Target, an allene-oxide cyclase from Polyangiaceae: MRRAFLMVCLAASTTLVGCGDESNGQPAPDYVRKIIELVEHVENETVTHTDAEKVDSVGDILTFANPVFDKANAKQVATDQGYCIRTEVGKSWECEWTMFLADGQITVAGPFFDTEESELAITGGTGAYVQASGEMYLGFRDVPPPKVEYDFVYHVIVPY

Starting design, a 64-residue minibinder: QTFEFEEDDPDNRPIFLEAVDYLYRHEGLTATQMLRFRRKGLAADDDDEMNRLIDLLLAFVAAQ

Predicted structure:
Amino acid sequence: MRRAFLMVCLAASTTLVGCGDESNGQPAPDYVRKIIELVEHVENETVTHTDAEKVDSVGDILTFANPVFDKANAKQVATDQGYCIRTEVGKSWECEWTMFLADGQITVAGPFFDTEESELAITGGTGAYVQASGEMYLGFRDVPPPKVEYDFVYHVIVPY
Amino acid sequence: QTFEFEEDDPDNRPIFLEAVDYLYRHEGLTATQMLRFRRKGLAADDDDEMNRLIDLLLAFVAAQ
């Protein structure tokens, strides 16, 4: 076995394998981890209603295309677009959207909660973010109505 | 259409929600604004919070 050996490889052979051990001495992964912090300004959205007599119903589709600002909330650095489907009035939507960054796109899917912070899965990307994975955290910003702004914190894992 | 609000009135919440819905149906609010006002109105815990939300809605309408 390991040993060694023996490598063999082959020259020689054997073993393979292997060549052994465990564990905390792993080589550096072929991935980069990034944290990207953004502020979405909700400016362009429409709801398609399932019930003509109500303003909010299960099955309603919210579609949006919004400017996205840097962490300091000072400069627009991106745009997003996507949709959410209302799953429970007053509680939750199920969403999917794309963030258009200068160096590529990141997609997310998962819940948006009306009164709690949300955590969505990073489902992929393009450009610098091809095969991206990880999580996106959605937080509420304390801005006076009628303004609506969200904190988006991407914990991105990208192969390199 | 007229919506009347008396300070600390327990009926203010349903009247506020109806006013928000009316404004949305008549293009006085965007979908996001309507959803934000409705969420705040449903979540308000006491009369002071409800009175503040009513004041914000009225100020928004007056600025149009």
């Amino acid at each position: 076995m390991r040993r060694a050996f023996l490598m063999v490889c082959l020259a020689a052979s054997t073993t393979l394998v292997g060549c052994g051990d465990e564990s905390n001495g792993q080589p550096a992964p072929d991935y980069v981890r990034k944290i990207i912090e953004l502020v979405e300004h909700v400016e362009n959205e429409t709801v398609t209603h399932t019930d003509a007599e109500k303003v909010d119903s299960v099955g309603d589709i919210l579609t949006f295309a919004n400017p996205v600002f840097d962490k300091a909330n000072a400069k627009q650095v991106a745009t997003d677009q996507g949709y959410c489907i209302r799953t429970e009035v007053g509680k939750s939507w199920e969403c999917e959207w794309t963030m258009f960054l200068a160096d590529g796109q990141i997609t997310v899917a998962g819940p948006f909660f009306d009164t709690e912070e949300s955590e969505l899965a990073i489902t992929g990307g393009t450009g610098a973010y091809v095969q991206a994975s990880g999580e996106m955290y959605l937080g509420f910003r304390d801005v006076p109505p009628p303004k609506v702004e969200y904190d988006f914190v991407y914990h991105v894992i990208v192969p390199y | 259409q007229t919506f009347e609000f008396e300070e600390d009135d327990p009926d203010n919440r349903p009247i506020f929600l109806e006013a928000v819905d009316y404004l949305y149906r008549h293009e006085g609010l965007t979908a996001t604004q309507m959803l934000r006002f409705r969420r705040k109105g449903l979540a308000a815990d006491d009369d002071d919070e409800m009175n503040r939300l009513i004041d914000l809605l009225l100020a928004f309408v007056a600025a149009q």

The target site combines strand residues, including Glu45, Trp93, Phe112 and Phe140, with loops carrying Val55, Asp56, Asp142, Pro145, Pro146 and Val148. All structures and outcomes here are computed, with no measurements behind them. Each mutant is made from, and compared with, the best design so far, called the reference.

## Mutant 1

Problem: Does Ala44→Ser make the binder–target association less stable?

Solution: No, predicted stability is about the same. Neither side chain makes lasting contact with the target from this binder loop, so the added hydroxyl probably has little to act on. The starting design remains the reference.

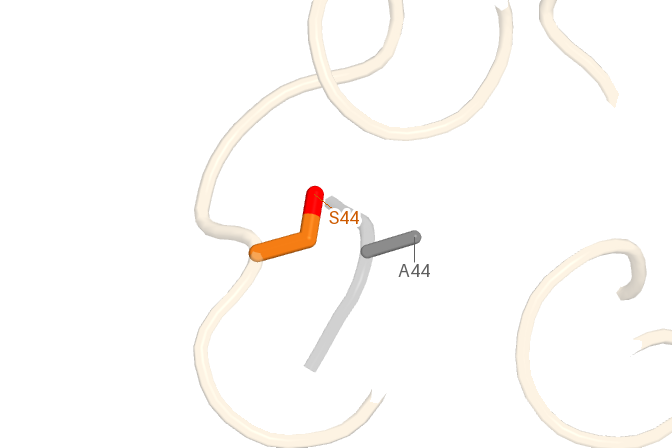
Ala44→Ser, with the old side chain gray and the new one orange; target residues, blue in close-ups, are too distant to be drawn here. The close-ups each come from a single predicted structure, whose polar contacts are dashed; some don't hold up in repeat predictions, and the text doesn't count them.

## Mutant 2

Problem: Does Arg25→Tyr/Ala31→Gln/Phe60→Ile bind more tightly or more loosely than the reference?

Solution: Far more loosely, by prediction. In the reference, binder Arg25 in helix 1 hydrogen-bonds to the backbone of target Glu53, Ala31 in helix 2 touches target Val47, and Phe60 in helix 3 rests on target Pro146. The mutant cannot be placed reliably, so no single swap can be blamed. None is kept.

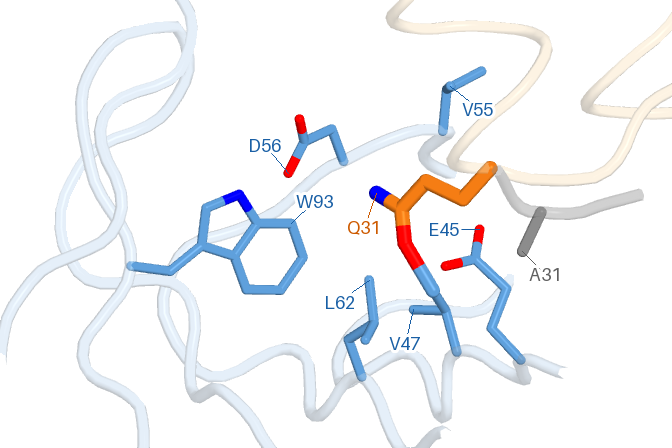
Ala31→Gln, with target Glu45, Val47, Val55, Asp56, Leu62 and Trp93.

## Mutant 3

Problem: A binder must be at least as good as the reference. Does Thr32→Lys/Arg38→Met/Arg39→Asn clear that bar?

Solution: No, it is predicted to fall far short and is dropped. In the reference's helix 2, Thr32 hydrogen-bonds to target Glu45 and nestles against Val42 and Val148. Binder Arg38 touches target Val55, and Arg39 lies along target Asp114 and Thr115. The mutant's position is uncertain, but a long lysine may fit poorly in threonine's place, and losing the arginines may hurt near acidic target residues.

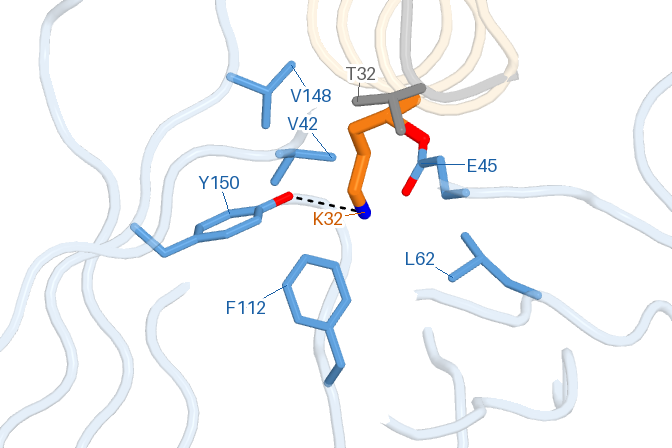
Thr32→Lys, with target Val42, Glu45, Leu62, Phe112, Val148 and Tyr150.

## Mutant 4

Problem: Does Arg36→Lys/Phe37→Gly/Arg39→His bring about stronger binding?

Solution: No, predicted binding weakens greatly, and the reference stands. Before the swaps, binder Arg36 hydrogen-bonds to the target backbone at Val143 and Lys147, Phe37 covers target Pro145, and Arg39 meets target Asp114 and Thr115. Afterwards no dependable arrangement emerges. Glycine removes a nonpolar ring and may loosen helix 2, though its effect is not isolated.

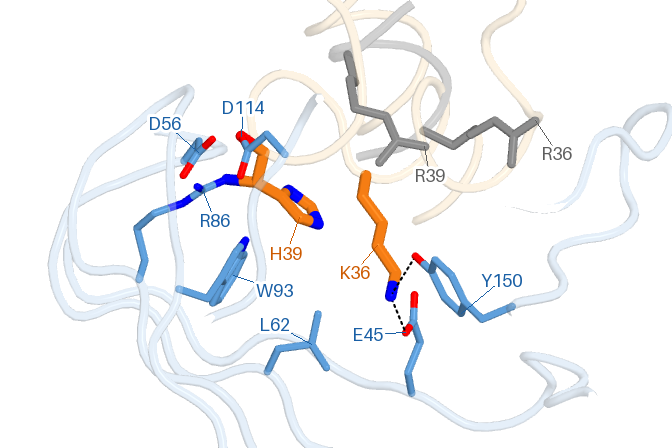
Arg36→Lys/Arg39→His, with target residues including Glu45, Asp56, Trp93 and Asp114.

## Mutant 5

Problem: Thr32→Ser: keep or toss, as far as binding goes?

Solution: Either, since predicted binding hardly changes. Binder Ser32 retains the backbone hydrogen bond to target Glu45 and still touches it, but loses the side-chain bond and the contacts with target Val42 and Val148. Binder Arg39 newly reaches target Phe140, which may compensate. The reference keeps threonine.

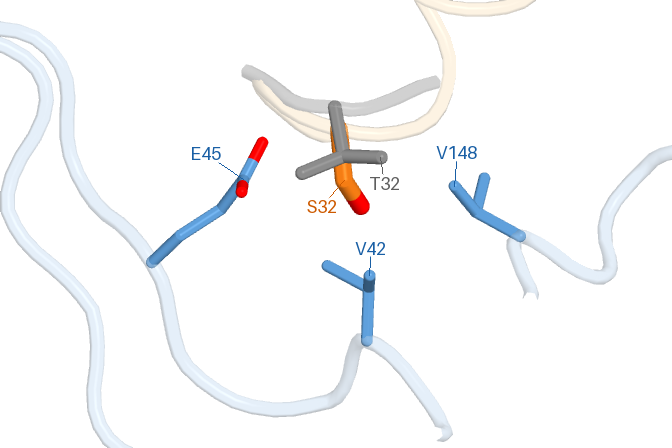
Thr32→Ser, with target Val42, Glu45 and Val148.

## Mutant 6

Problem: Does Tyr24→Lys make the association less stable?

Solution: No, the modelled association becomes far more stable, and this mutant is the new reference. In binder helix 1, tyrosine hydrogen-bonds to target His49 and leans on His49 and Val55; lysine keeps only Val55.

The benefit may arise elsewhere. Binder Thr30 now touches target Glu45, Ala31 forms a backbone hydrogen bond to it, and Arg36 makes a salt bridge with target Asp142. These gains seem to outweigh Ala31 leaving target Val47, and Met34 and Arg38 leaving target Val55.

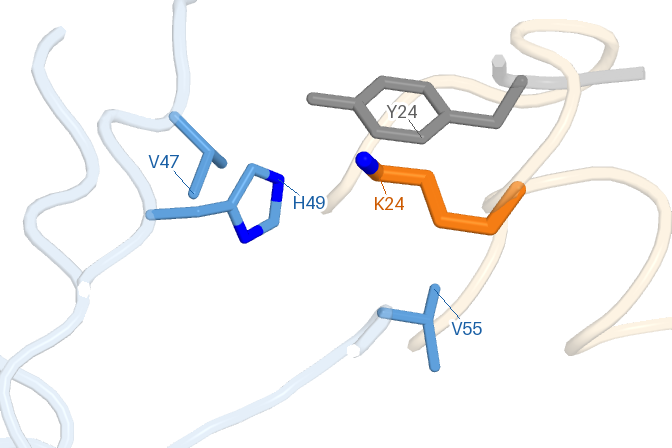
Tyr24→Lys, with target Val47, His49 and Val55.

## Mutant 7

Problem: Is the target held more tightly or more loosely after Arg25→Val?

Solution: More loosely, according to the prediction, so arginine stays. The binder trades a hydrogen bond to the backbone of target Glu53 for nonpolar contact with Val55. The lost bond may matter, as may valine's branched side chain, which tends to suit helices poorly.

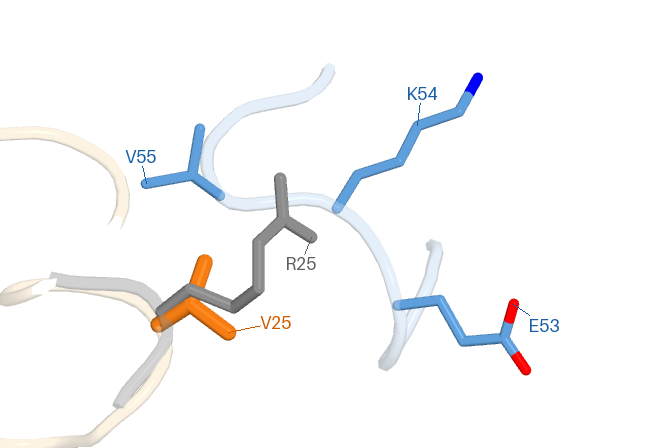
Arg25→Val, with target Glu53, Lys54 and Val55.

## Mutant 8

Problem: Does Phe60→Val at least match the reference?

Solution: Yes, it surpasses it in predicted binding and takes its place. From binder helix 3, phenylalanine touches target Pro146, whereas valine meets both Pro145 and Pro146. Proline rings offer a nonpolar surface, and the compact side chain may settle against this pair more easily.

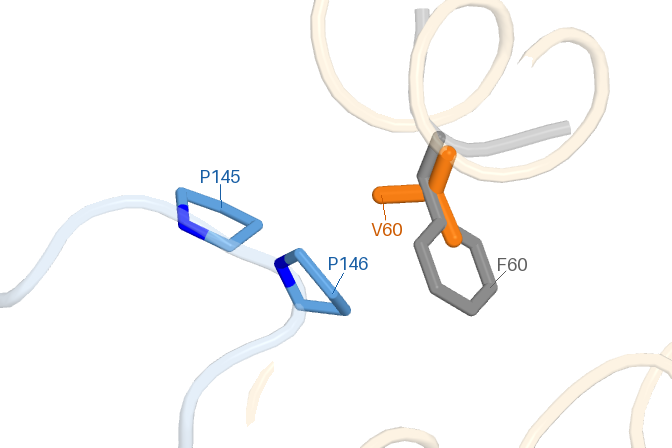
Phe60→Val, with target Pro145 and Pro146.

## Mutant 9

Problem: Does Lys24→Tyr/Arg25→Gln/Arg36→Val strengthen binding?

Solution: Yes, stronger binding is predicted, and all three swaps carry forward. Restored binder Tyr24 touches target Asp56 as well as Val55. Gln25 lies against target Val55, as Arg25 does by this stage. Val36 rests on target Val148, giving up arginine's hydrogen bonds to the Val143 and Lys147 backbone and its contact with Pro145.

Binder Leu35 also gains target Phe112 and Asp114, while binder Asp21, Gln33 and Arg38 lose contacts. Helix 2 may be seated better, but no swap can claim the credit alone. Tyrosine's return suggests that the earlier gain does not require lysine in every setting.

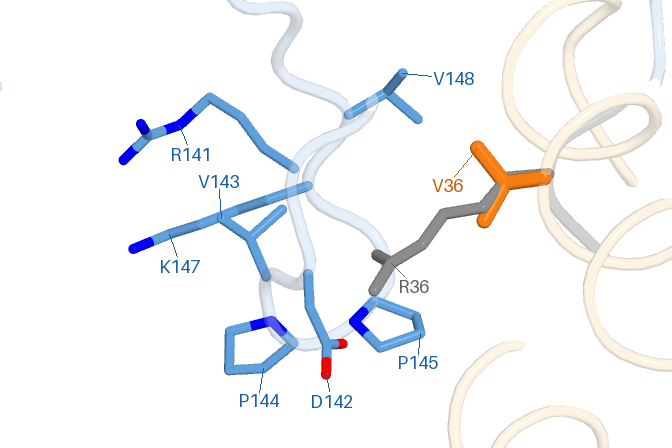
Arg36→Val, with the target stretch from Arg141 to Val148.

## Mutant 10

Problem: Tyr24→Glu/Met34→Ser/Arg39→Tyr: keep or toss?

Solution: Toss; computed binding worsens sharply. Binder Glu24 keeps target Val55 but loses Asp56, whose like charge may repel it. Met34 in helix 2 only grazes target Asp56, and serine makes no lasting contact. Tyr39 touches target Thr115 and Phe140 as arginine does, but without a positive charge. Although contacts shift around the target prolines, binder Leu35 parting from target Trp93 may be the costlier change.

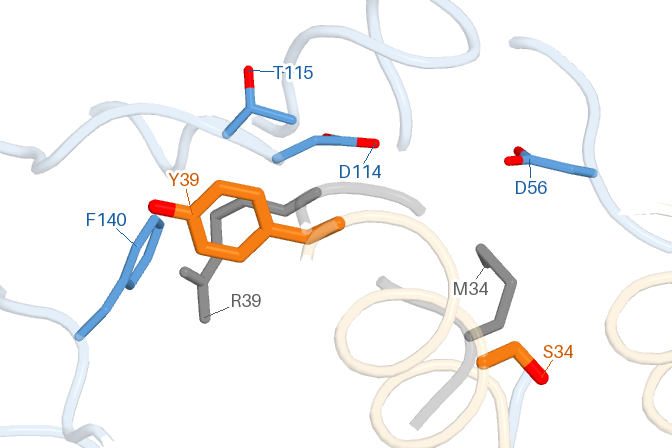
Met34→Ser/Arg39→Tyr, with target Asp56, Asp114, Thr115 and Phe140.

## Mutant 11

Problem: Does Gln1→Pro/Val36→Ala/Lys40→His destabilize the association?

Solution: Yes, predicted stability drops steeply, and the reference is unchanged. Binder residue 1, in a loop, has no steady partner either way. In helix 2, Ala36 meets target Pro146 instead of Val148, and His40 touches target Pro145 in place of lysine's salt bridge with Asp142. The binder shifts, and its Ala31 and Thr32 lose their backbone hydrogen bonds to target Glu45. A smaller alanine and a mostly neutral histidine may anchor the helix less well.

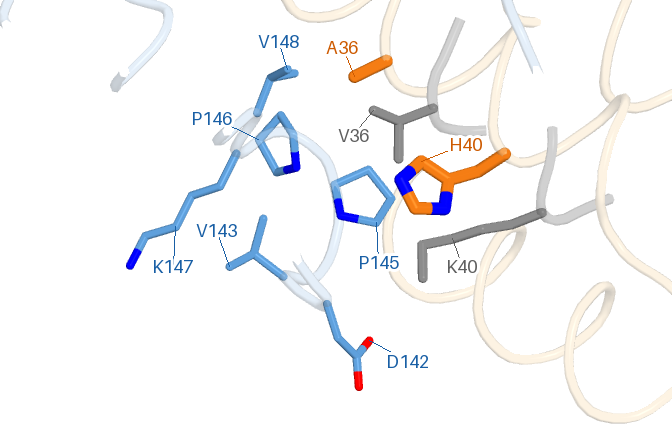
Val36→Ala/Lys40→His, with target residues including Asp142, Pro145, Pro146 and Val148.

## Mutant 12

Problem: Does the Leu56→Phe mutant bind more tightly or more loosely?

Solution: Neither; it is expected to bind about as well. Leucine in binder helix 3 already touches target Pro145, and phenylalanine extends to Pro144 with no evident benefit. Leucine stays.

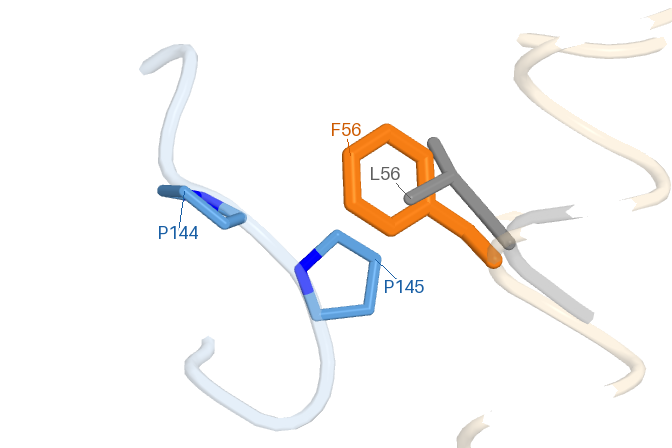
Leu56→Phe, with target Pro144 and Pro145.

## Mutant 13

Problem: With the reference as the bar, does Thr30→His clear it?

Solution: No, its predicted binding falls far short. Binder Thr30 sits in the loop just before helix 2, against target Glu45. With histidine, the binder has no trustworthy placement. The larger ring may crowd the spot where binder Ala31 and Thr32 bond to that glutamate. Threonine is retained.

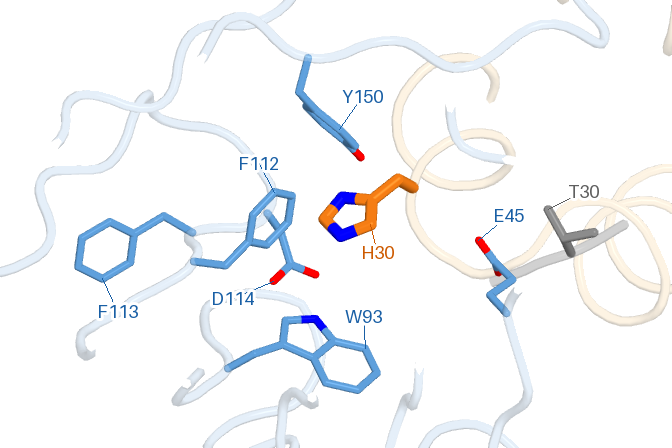
Thr30→His laid onto the earlier design's pose, with target residues including Glu45, Trp93, Phe112 and Tyr150.

## Mutant 14

Problem: Does stronger binding result from Thr32→Asn/Met34→Tyr/Arg39→Glu?

Solution: No, modelled binding is much weaker, and the swaps are dropped. The binder sits differently: Asn32 meets target Trp93 instead of Val42, Glu45 and Val148, while Tyr34 lies on target Pro146 and Val148 rather than brushing Asp56. Glu39 loses target Thr115 and Phe140 and finds no replacement. Disrupted bonding to target Glu45 and a charge reversal near target Asp114 could both contribute.

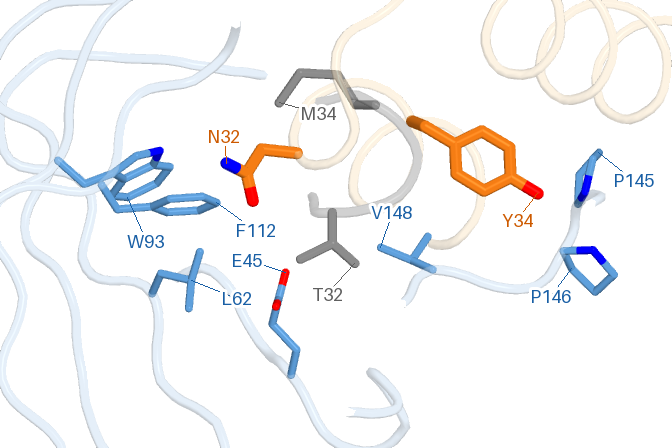
Thr32→Asn/Met34→Tyr, with target residues including Glu45, Trp93, Pro146 and Val148.

## Mutant 15

Problem: Gln25→Arg/Arg38→Glu/Val61→Ala: keep or toss?

Solution: Toss; predicted binding is far worse. In the reference, Gln25 touches target Val55, Val61 in helix 3 has no regular target partner, and Arg38 forms a salt bridge with target Asp56 despite lying near target Arg86. The mutant's placement is unresolved. Since earlier references tolerate Arg25, the charge reversal facing Asp56 is the likeliest cause, though it is not tested alone.

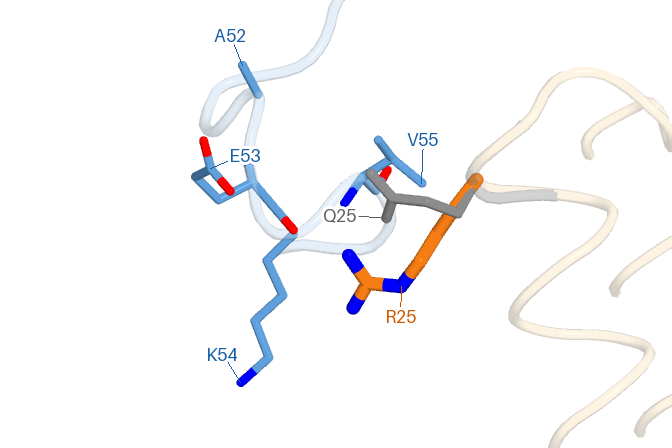
Gln25→Arg laid onto the earlier design's pose, with target Ala52, Glu53, Lys54 and Val55.

## Mutant 16

Problem: Is the association less stable with Leu56→Ile?

Solution: No, computed stability is about the same. Both binder side chains rest on target Pro145, suggesting that this helix 3 position accepts several nonpolar shapes. The reference keeps leucine.

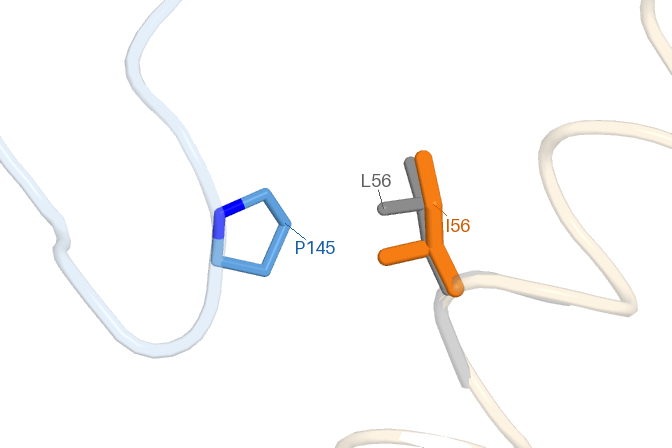
Leu56→Ile, with target Pro145.

## What the predictions favor

The best design overall is: QTFEFEEDDPDNRPIFLEAVDYLYQHEGLTATQMLVFRRKGLAADDDDEMNRLIDLLLAVVAAQ

It differs from the start by Arg25→Gln/Arg36→Val/Phe60→Val and is predicted to bind far better, through a confidently modelled interface.

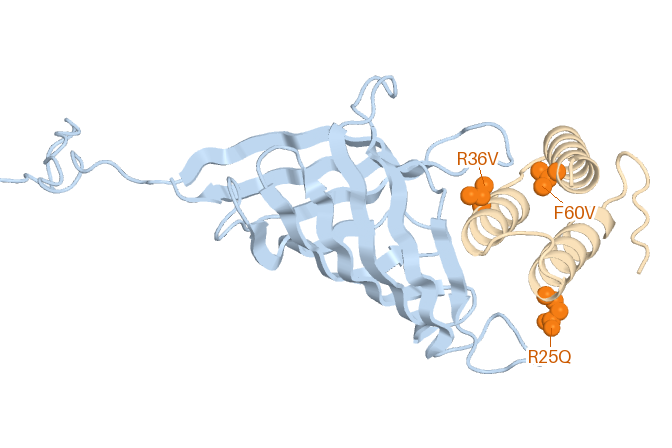
The whole final complex, with the target pale blue, the binder pale orange and side chains that differ from the start as orange spheres.

The predictions favor an interface carried by binder helix 2. At its start, compact Thr30, Ala31 and Thr32 gather around target Glu45, the latter two making backbone hydrogen bonds; serine also serves at 32. Its middle is nonpolar, with Leu35 on target Trp93 and Phe112, Val36 on target Val148, and Phe37 on target Pro145. Long, positive side chains follow: Arg38 pairs with target Asp56, Lys40 pairs with target Asp142, and Arg39 lies along target Thr115 and Phe140. Support for these middle and later positions comes from contacts and combined swaps, so it is less certain.

On the flanks, binder Tyr24 and Gln25 cover target Val55, though lysine is much preferred at 24 in the starting sequence. The target prolines suit nonpolar partners, with valine preferred to phenylalanine at binder position 60, and leucine, isoleucine or phenylalanine about equal at 56.

The predictions disfavor histidine at binder position 30 and valine at 25. They also disfavor combinations that enlarge residue 32, put glycine in helix 2, or strip positive charge from positions 38 to 40.